Client: The target is an IrrE N-terminal-like domain-containing protein from Nitrospirota.

Target sequence: MVRIPNKVILPFGYHIMIRQVTDSEMDRQDSNADGIWDNEAKTIYIRKRLPVTRRRYILAHELGHAWLDWQHRYLDDGKARS

Starting antibody Fv: VH: QVQLQESGPGLVKPSETLSLTCTVSGFPVTSANQHWVRQAPGKGLEWLGVINKKGRTTYNTPFTSRLTISVDTSKNQFSLKLSSVTAADTAVYYCARLIIWSLDHWGQGTLVTVSS VL: EIVLTQSPDFQSVTPKEKVTITCRASQSVSNYLHWYQQKPDQSPKLLIKHATALLSGIPSRFSGSGSGTDFTLTINSLEAEDAATYYCQQFKSSQDTFGQGTKLEIK

Predicted complex (target, then binder):
């Protein structure tokens, strides 16, 4: 059974949405990409036709990017928080 | 600095081929999808087509028989050719970059007039 | 083909008033819709992506809402510099389309 969540929540109400998209939708952005993190929309996009193990790997990778952006926003000791 | 700049003849005769080049700086032309959009005088924006990172093209349906978009990686450029033009093809032509599903940078546009 | 229909085509507005522009899609585009601003003799400028996400550097008086087929761009307190033509763009299908545009003028 496929268990890709549609949302992950980090502290301070930081909601990361997860959307599984068609190849046609993804190819409009990047024909070479299996996943994308959009920091402005706080959304991870993943090709839905990939095997579930691949989708889980892509999700973990993109969550890494989202986590770094979260840290910069809330934990950057050298800068004021925005 | 990301910049896109259109260049080409401002006047093209009917039935001939309109040919434009977009010169890209600040990023490799192969690092994003590259679009052409036009705007007839006093009219709205009309999407023409895209060339993706792999060199594959998608064209707006009315143009599929007349439009060719290509890339020259060595010059960091991509190009538009529109064959068999008529007065209806008179427009400002824009090149634009797609990043994360949005056209985030546009050239300043170049007017092409189709006239005898 | 997905057709985007904007309303109104033209509006003359007083500064500081709230302005609402609508975009209706002929079939669902989910949230795959952008808003652009184009001032006279300039290239279009992206304002809002994915229906609601305001880009960095765009004044907070601009907001977007909607999903599916009905979308709205709102300018809460119009400034003189907001006189421009506004376009919605869908990117759900492999072929982009733009709305026909909404021109705003200041009274």
């Amino acid at each position: 059974m496929v268990r890709i969540p549609n949302k992950v929540i980090l502290p301070f109400g930081y909601h990361i949405m997860i959307r599984q998209v068609t190849d046609s939708e993804m190819d409009r952005q990047d024909s070479n990409a299996d996943g994308i993190w959009d920091n402005e929309a706080k959304t991870i996009y993943i090709r839905k036709r990939l095997p579930v193990t691949r989708r889980r790997y892509i999700l973990a990778h993109e969550l890494g990017h989202a986590w770094l952006d979260w840290q910069h926003r809330y934990l950057d000791d050298g800068k004021a928080r925005s | 600095q990301v910049q896109l700049q259109e260049s080409g003849p401002g006047l093209v005769k009917p039935s001939e081929t309109l040919s434009l080049t977009c010169t890209v700086s600040g990023f490799p032309v192969t690092s994003a999808n590259q679009h052409w959009v036009r705007q007839a005088p006093g009219k709205g924006l009309e999407w023409l087509g895209v060339i993706n990172k792999k060199g594959r093209t998608t064209y707006n349906t009315p143009f599929t028989s007349r439009l060719t978009i290509s890339v020259d990686t060595s010059k960091n450029q991509f190009s538009l050719k529109l064959s068999s033009v008529t007065a209806a093809d008179t427009a400002v032509y824009y090149c634009a970059r797609l990043i994360i599903w949005s056209l985030d940078h546009w050239g300043q546009g170049t007017l092409v007039t189709v006239s005898s | 083909e997905i057709v985007l229909t904007q309303s109104p085509d033209f509006q003359s507005v007083t500064p500081k008033e709230k302005v609402t522009i609508t975009c209706r899609a002929s079939q669902s585009v989910s949230n795959y819709l952008h808003w652009y601003q184009q001032k006279p003799d300039q290239s279009p400028k992206l304002l809002i992506k994915h229906a609601t996400a305001l880009l960095s550097g765009i004044p907070s008086r601009f907001s977007g809402s909607g999903s599916g087929t009905d979308f709205t761009l709102t300018i809460n307190s119009l400034e003189a510099e907001d006189a421009a033509t506004y376009y919605c763009q869908q990117f759900k299908s492999s072929q982009d389309t733009f709305g026909q545009g909404t021109k705003l003028e200041i009274k």

Consultant: Every structure I describe, and every gain, loss or lack of change, is computed rather than measured.

Client: Numbering each chain sequentially, the first mutant pairs heavy-chain Lys53Asn with heavy-chain Trp101Asp. How does it compare with the start?

Consultant: The starting design has no reliable docked position, so I cannot say what either old residue touches. The mutant ranks worse. Its placement is also uncertain, leaving no contacts to explain the drop. The start remains the parent, meaning the best design so far, from which each mutant is made.

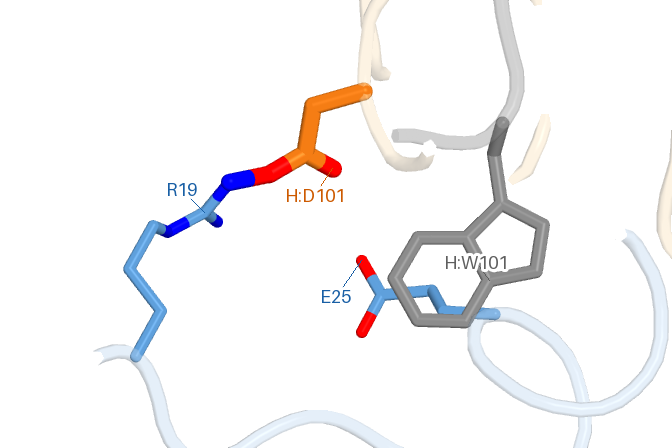
Heavy-chain Trp101Asp, with the old binder laid onto the new pose, shows the old side chain in gray, the new one in orange and target Arg19 and Glu25 in blue. Dashes in these pictures mark polar contacts in a single prediction; the discussion ignores those that don't recur across predictions.

Client: What about light-chain Asn31Phe, in CDR-L1?

Consultant: The asparagine's contacts are likewise unknown. Predicted binding is improved, and this mutant becomes the parent. The complex now has a credible arrangement, with the phenylalanine against target Arg19 and Tyr45. An aromatic ring can lie along both an arginine and a tyrosine, which probably helps settle the antibody there.

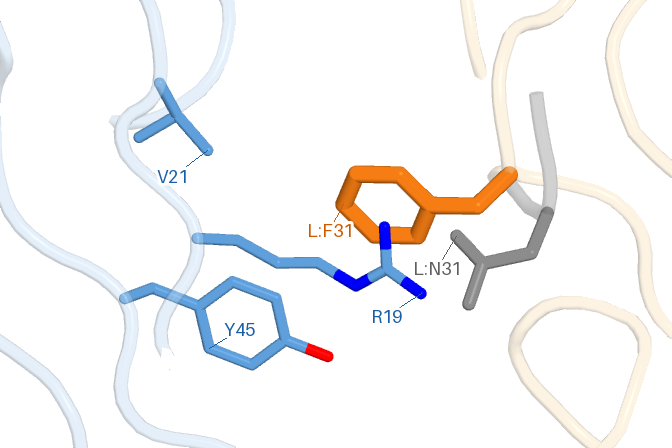
Light-chain Asn31Phe is shown with target Arg19, Val21 and Tyr45.

Client: Next come heavy-chain Trp101Leu and light-chain Phe91Ala, one in each CDR3. What do the old residues do?

Consultant: The tryptophan packs against target Glu25, Met26, Gln29 and Tyr45. It also hydrogen-bonds to the backbone of Glu25, while its own backbone bonds to Gln29. The phenylalanine rests on target Arg28 and makes a backbone hydrogen bond to it. With both replaced, computed binding goes down, and the antibody can no longer be placed reliably. Losing the broad tryptophan ring is a plausible cause, but the two substitutions are not separated here.

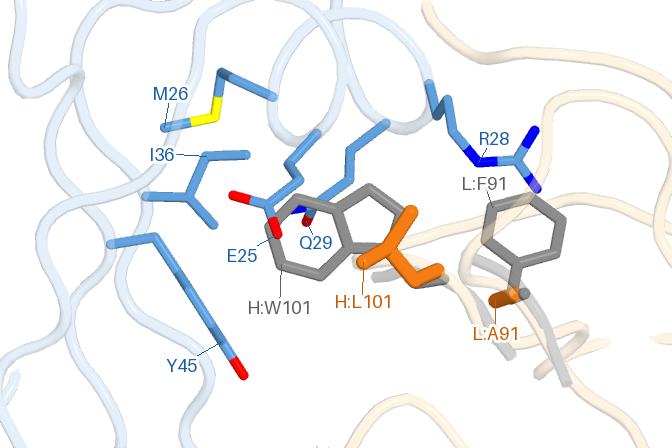
Heavy-chain Trp101Leu and light-chain Phe91Ala appear with target Glu25, Met26, Arg28, Gln29 and Tyr45.

Client: And light-chain Ala53Thr, in CDR-L2?

Consultant: The alanine sits against Ala41 in a target loop. The modelled interaction gets stronger, so the threonine is carried forward. It covers target Glu40 as well as Ala41, suggesting that a somewhat larger side chain fits this loop better. Elsewhere, heavy-chain Leu98 now meets target Gln29, and light-chain Lys92 meets target Glu25.

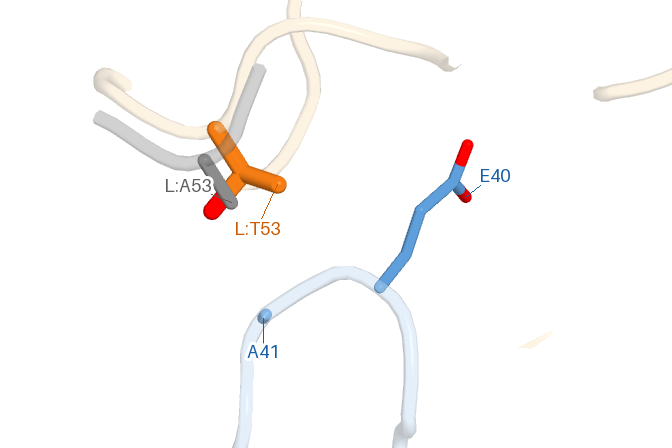
Light-chain Ala53Thr is drawn beside target Glu40 and Ala41.

Client: How does light-chain Tyr32Met fare?

Consultant: This CDR-L1 tyrosine leans on Glu25 in a target helix and hydrogen-bonds to it. Predicted binding is essentially unchanged, and the parent stays. Methionine keeps the packing without the hydrogen bond, so that bond seems dispensable. Light-chain Phe31 also picks up target Val21, while heavy-chain Leu98 loses target Gln29.

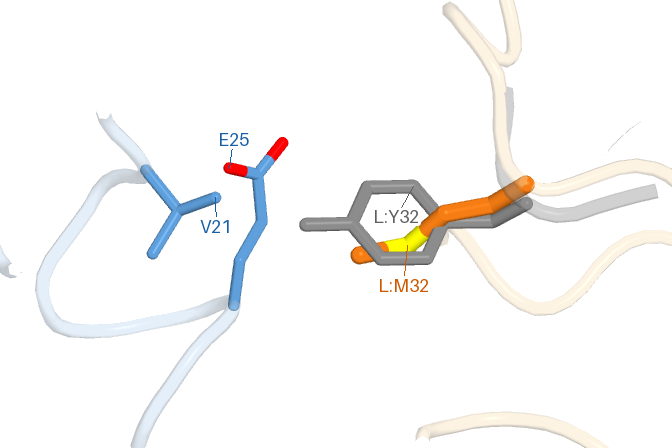
Light-chain Tyr32Met is shown with target Val21 and Glu25.

Client: What happens with light-chain His50Trp?

Consultant: The histidine, in CDR-L2, hydrogen-bonds to Tyr45 on a target strand. The mutant ranks far worse. Tryptophan still bonds to Tyr45 and packs against it and target Arg19, and other contacts form with target Ile36, Glu40 and Ala41. However, light-chain Phe31 loses Arg19, and heavy-chain Lys53 and Leu98 lose their packing on target Asp30 and Gln29, respectively. The bulkier ring may displace its neighbour and shift the whole interface.

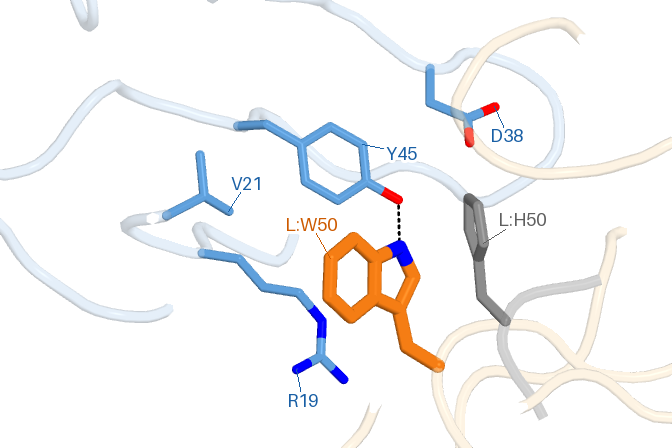
Light-chain His50Trp appears among target Arg19, Val21, Asp38 and Tyr45.

Client: Suppose the light chain takes Tyr32Arg and Phe91Tyr together?

Consultant: In the parent, the tyrosine bonds to and packs against target Glu25, and the phenylalanine lies on target Arg28. Computed binding goes down sharply. No dependable pose remains, so contacts cannot explain the loss or assign it to either substitution. An arginine might seem a natural partner for Glu25, but nothing here shows that pairing.

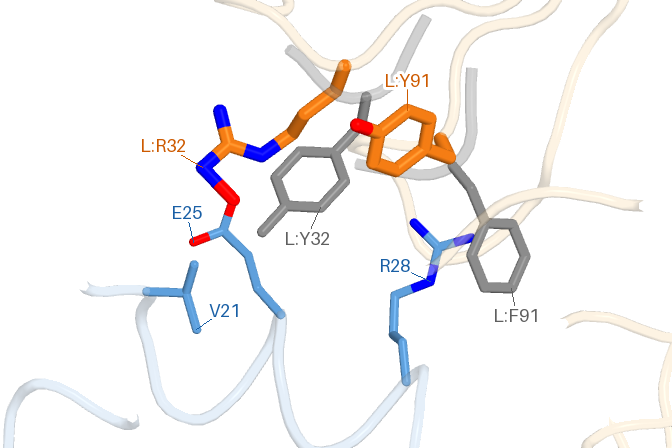
Light-chain Tyr32Arg and Phe91Tyr are drawn with target Val21, Glu25 and Arg28.

Client: What of heavy-chain Ile100Tyr with light-chain His50Tyr?

Consultant: The CDR-H3 isoleucine packs against target Ile36 and Asp38, and its backbone bonds to target Gln29. The histidine bonds to target Tyr45. The modelled interaction gets much weaker, and the docking becomes uncertain. Both substitutions add bulk, so crowding is possible, as with tryptophan at light-chain position 50, though either could be responsible.

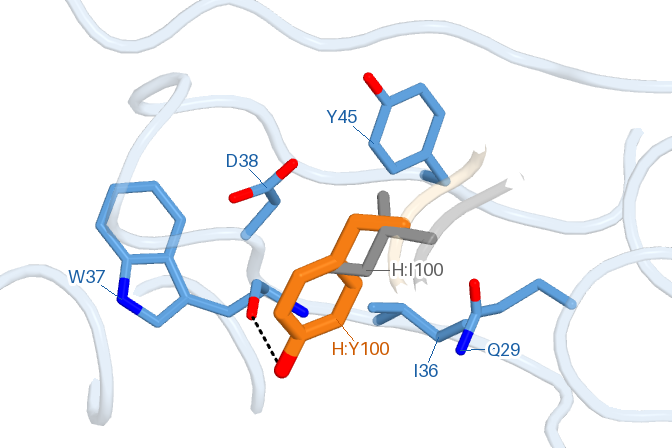
Heavy-chain Ile100Tyr is shown with target Gln29, Ile36, Trp37, Asp38 and Tyr45.

Client: And light-chain Phe91Ser alone?

Consultant: That removes the ring lying on target Arg28. The mutant is superior by the score and becomes the parent. Serine only grazes Arg28, while light-chain Phe31 gains target Val21 and heavy-chain Leu98 loses target Gln29. These contacts do not clearly explain the gain; perhaps a small residue lets the surrounding loops sit more comfortably.

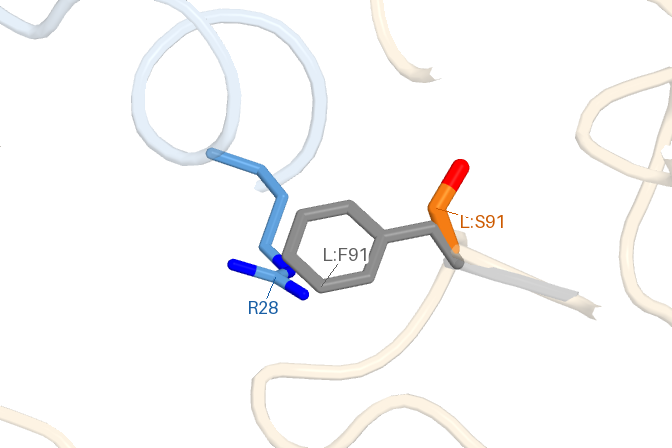
Light-chain Phe91Ser is drawn beside target Arg28.

Client: How about Lys54Glu and Ile99His, both in the heavy chain?

Consultant: The CDR-H2 lysine hydrogen-bonds to Ser31 and Asn32 in a target loop, while the CDR-H3 isoleucine hardly reaches target Gln29. Computed binding goes up, and both substitutions pass into the parent. Glutamate keeps those hydrogen bonds, and histidine stays at the fringe of Gln29. The glutamate also lies near target Asp30, where like charges should repel, so the contacts leave the gain unexplained and neither substitution can take the credit alone.

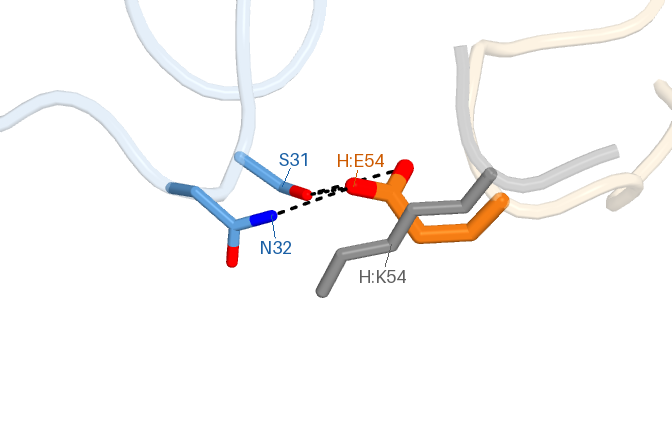
Heavy-chain Lys54Glu appears with target Ser31 and Asn32.

Client: Next is heavy-chain His99Tyr with light-chain Phe31Leu. What changes?

Consultant: The histidine just brushes target Gln29, and the phenylalanine spans target Arg19 and Tyr45. Predicted binding is reduced. The new tyrosine is equally marginal, while leucine holds Arg19 but loses Tyr45. That lost aromatic packing is the likelier cause, although the pair does not isolate it.

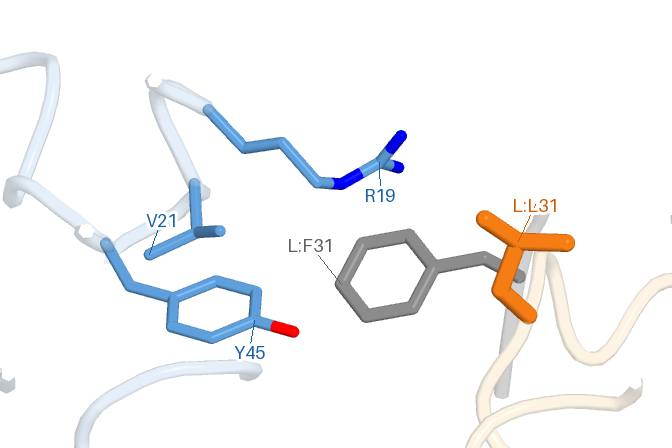
Light-chain Phe31Leu is shown with target Arg19, Val21 and Tyr45.

Client: What does light-chain Ser56His do?

Consultant: This CDR-L2 serine hydrogen-bonds through its backbone to target Glu40. The mutant ranks about level with the parent and is not kept. Histidine makes the same backbone bond, which is probably why the side chain matters little.

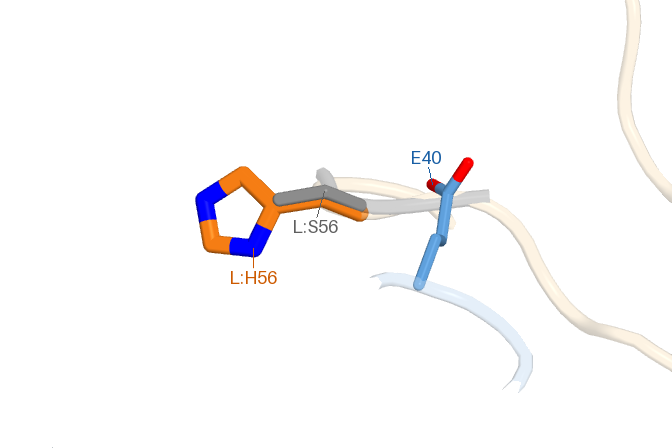
Light-chain Ser56His is drawn beside target Glu40.

Client: And light-chain Ser93Gly, in CDR-L3?

Consultant: The serine has only a glancing contact with target Arg28. Computed binding holds steady, so the parent stays. Glycine is just as peripheral, and there was apparently little to lose.

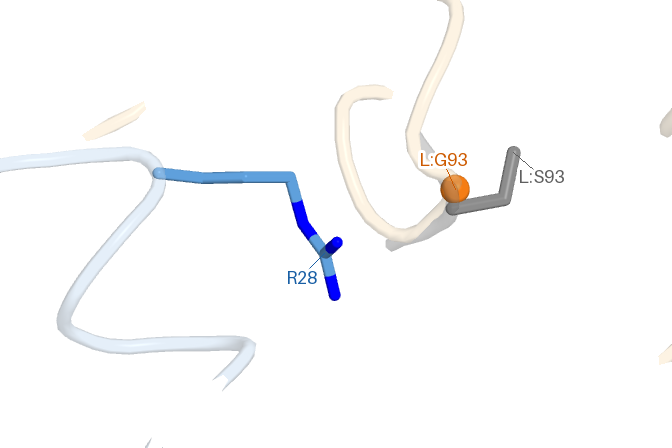
Light-chain Ser93Gly appears with target Arg28.

Client: What if heavy-chain Trp101Phe is combined with light-chain Tyr32Met?

Consultant: In this parent, the tryptophan contacts target Glu25, Met26, Arg28, Gln29 and Tyr45, and both old residues hydrogen-bond to Glu25. The mutant is inferior by the score. Phenylalanine retains Met26, Gln29 and Tyr45, but gives up packing on Glu25 and Arg28 and the bond to the Glu25 backbone. Methionine touches Glu25 and Arg28 without a hydrogen bond. Since Tyr32Met alone is neutral in an earlier parent, the loss probably comes from phenylalanine's smaller ring and its lack of a hydrogen-bond donor.

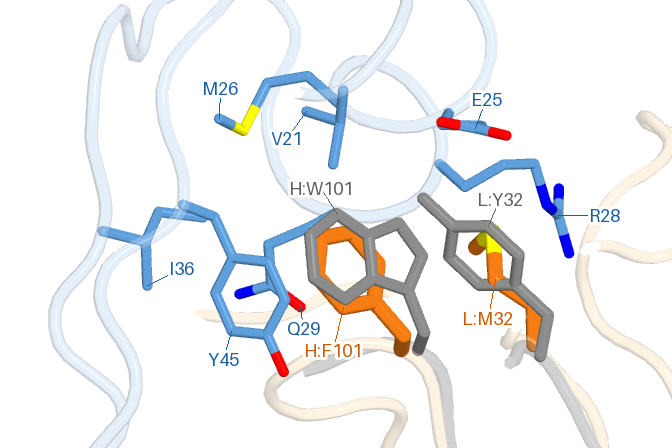
Heavy-chain Trp101Phe and light-chain Tyr32Met are shown with target Glu25, Met26, Arg28, Gln29 and Tyr45.

Client: How does light-chain Ser94Asn compare?

Consultant: This CDR-L3 serine sits at the edge of target Arg28. Predicted binding is about the same, and the serine stays. Asparagine scarcely reaches the arginine either, so its amide seems to find no partner.

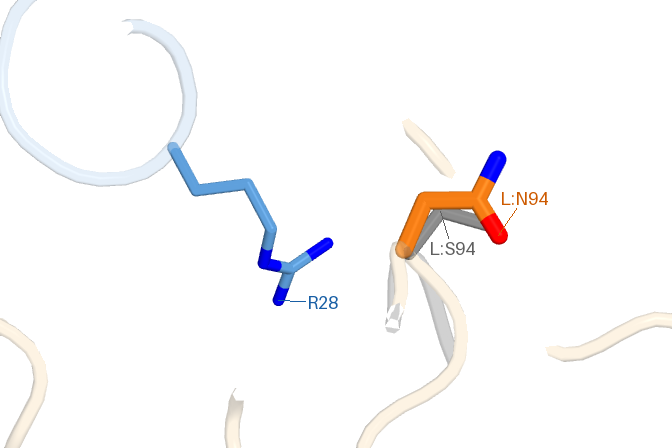
Light-chain Ser94Asn is drawn with target Arg28.

Client: And a charge at that position, light-chain Ser94Asp?

Consultant: Starting from the same faint contact with target Arg28, the modelled interaction gets neither stronger nor weaker, and the parent stands. Aspartate could in principle form a salt bridge with arginine, but here it only skims it, presumably too loosely to help.

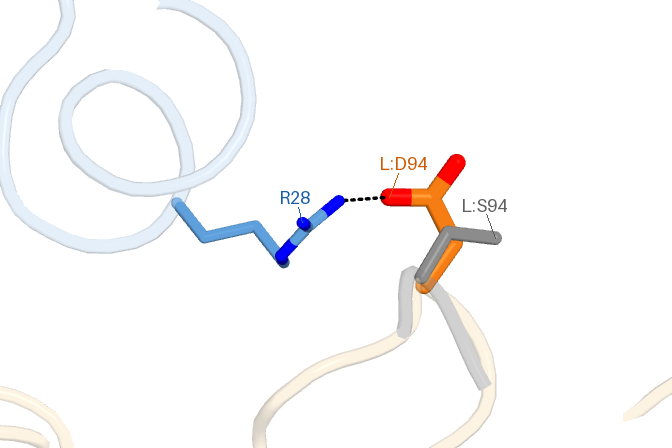
Light-chain Ser94Asp appears beside target Arg28.

Client: What about Tyr32Phe and Ser93Glu together in the light chain?

Consultant: The tyrosine packs against and bonds to target Glu25, while the serine grazes target Arg28. This mutant ranks alongside the parent and does not replace it. Phenylalanine lies against target Val21 and Glu25, and glutamate hardly engages Arg28. As with methionine, packing at light-chain position 32 appears sufficient without the hydroxyl.

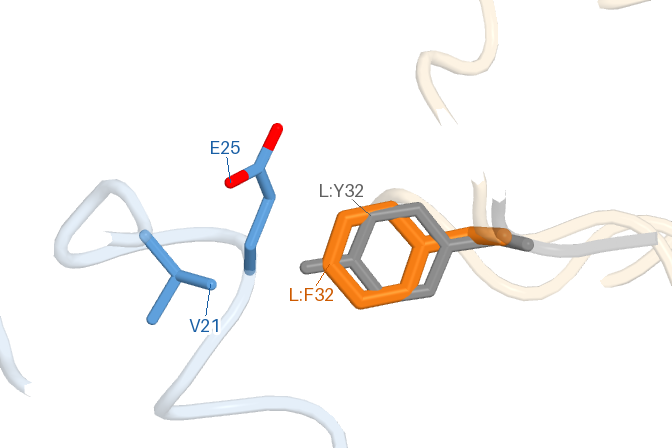
Light-chain Tyr32Phe is shown with target Val21 and Glu25.

Client: How does heavy-chain Asn33Ser, in CDR-H1, turn out?

Consultant: The asparagine hydrogen-bonds to the backbone of target Arg28. Predicted binding is effectively unchanged, and the parent is retained. Serine makes only slight contact with Arg28, heavy-chain Trp101 stops packing on that residue, and heavy-chain Glu54 loses its bond to target Asn32. These particular contacts seem to contribute little.

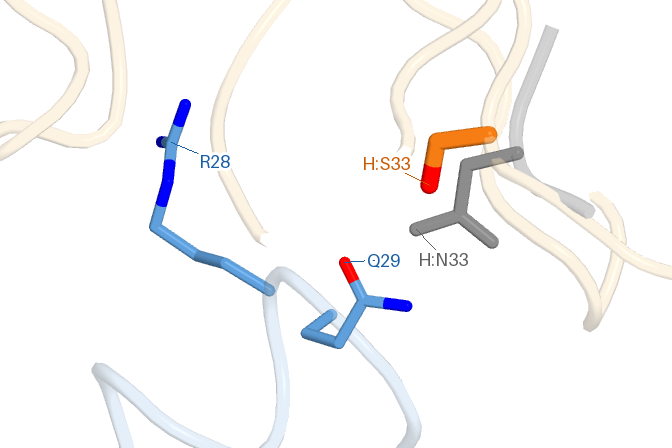
Heavy-chain Asn33Ser is drawn with target Arg28 and Gln29.

Client: Which design is best overall?

Consultant: The one carrying light-chain Asn31Phe, Ala53Thr and Phe91Ser with heavy-chain Lys54Glu and Ile99His. It ranks far better than the start, and its interface is predicted with confidence.

Its sequence is: VH: QVQLQESGPGLVKPSETLSLTCTVSGFPVTSANQHWVRQAPGKGLEWLGVINKEGRTTYNTPFTSRLTISVDTSKNQFSLKLSSVTAADTAVYYCARLHIWSLDHWGQGTLVTVSS VL: EIVLTQSPDFQSVTPKEKVTITCRASQSVSFYLHWYQQKPDQSPKLLIKHATTLLSGIPSRFSGSGSGTDFTLTINSLEAEDAATYYCQQSKSSQDTFGQGTKLEIK

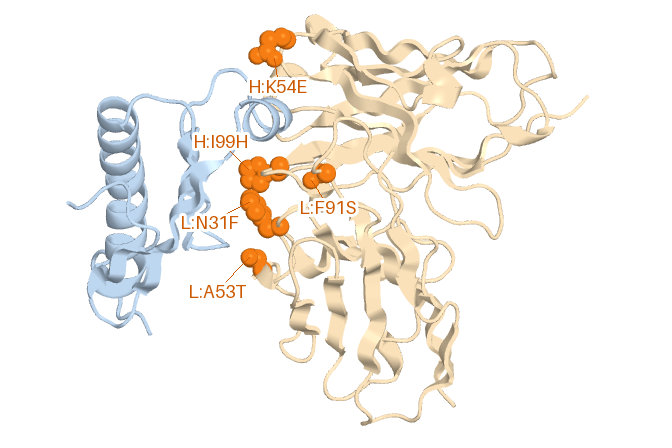
The whole final complex shows the target in pale blue and the binder in pale orange, with side chains that differ from the start as orange spheres.

Client: So what does this target want from a binder?

Consultant: The predictions favor tryptophan at heavy-chain 101, spanning the target's Glu25 to Gln29 helix and Tyr45, beside heavy-chain Ile100 on target Gln29 and Asp38. In the light chain, they favor an aromatic ring at 31 against target Arg19 and Tyr45, histidine at 50 bonding to Tyr45, threonine at 53 against target Glu40 and Ala41, and a small serine at 91, whose backbone bonds to target Arg28 in the final model. Light-chain 32 can pack on target Glu25 as tyrosine, phenylalanine or methionine.

Around that core, lysines form modelled salt bridges: heavy-chain Lys53 with target Asp30, light-chain framework Lys49 with target Asp38 and Glu40, and light-chain Lys92 with target Glu25. Heavy-chain Glu54 and His99 are favored as a pair.

The predictions argue against a bulkier ring at light-chain 50 and, less directly, a smaller residue at heavy-chain 101. Light-chain Leu31, Arg32 and Tyr91 and heavy-chain Tyr100 also deserve caution, though each appears only alongside another substitution. The changes tried at light-chain 56, 93 and 94 and heavy-chain 33 make little difference to computed binding.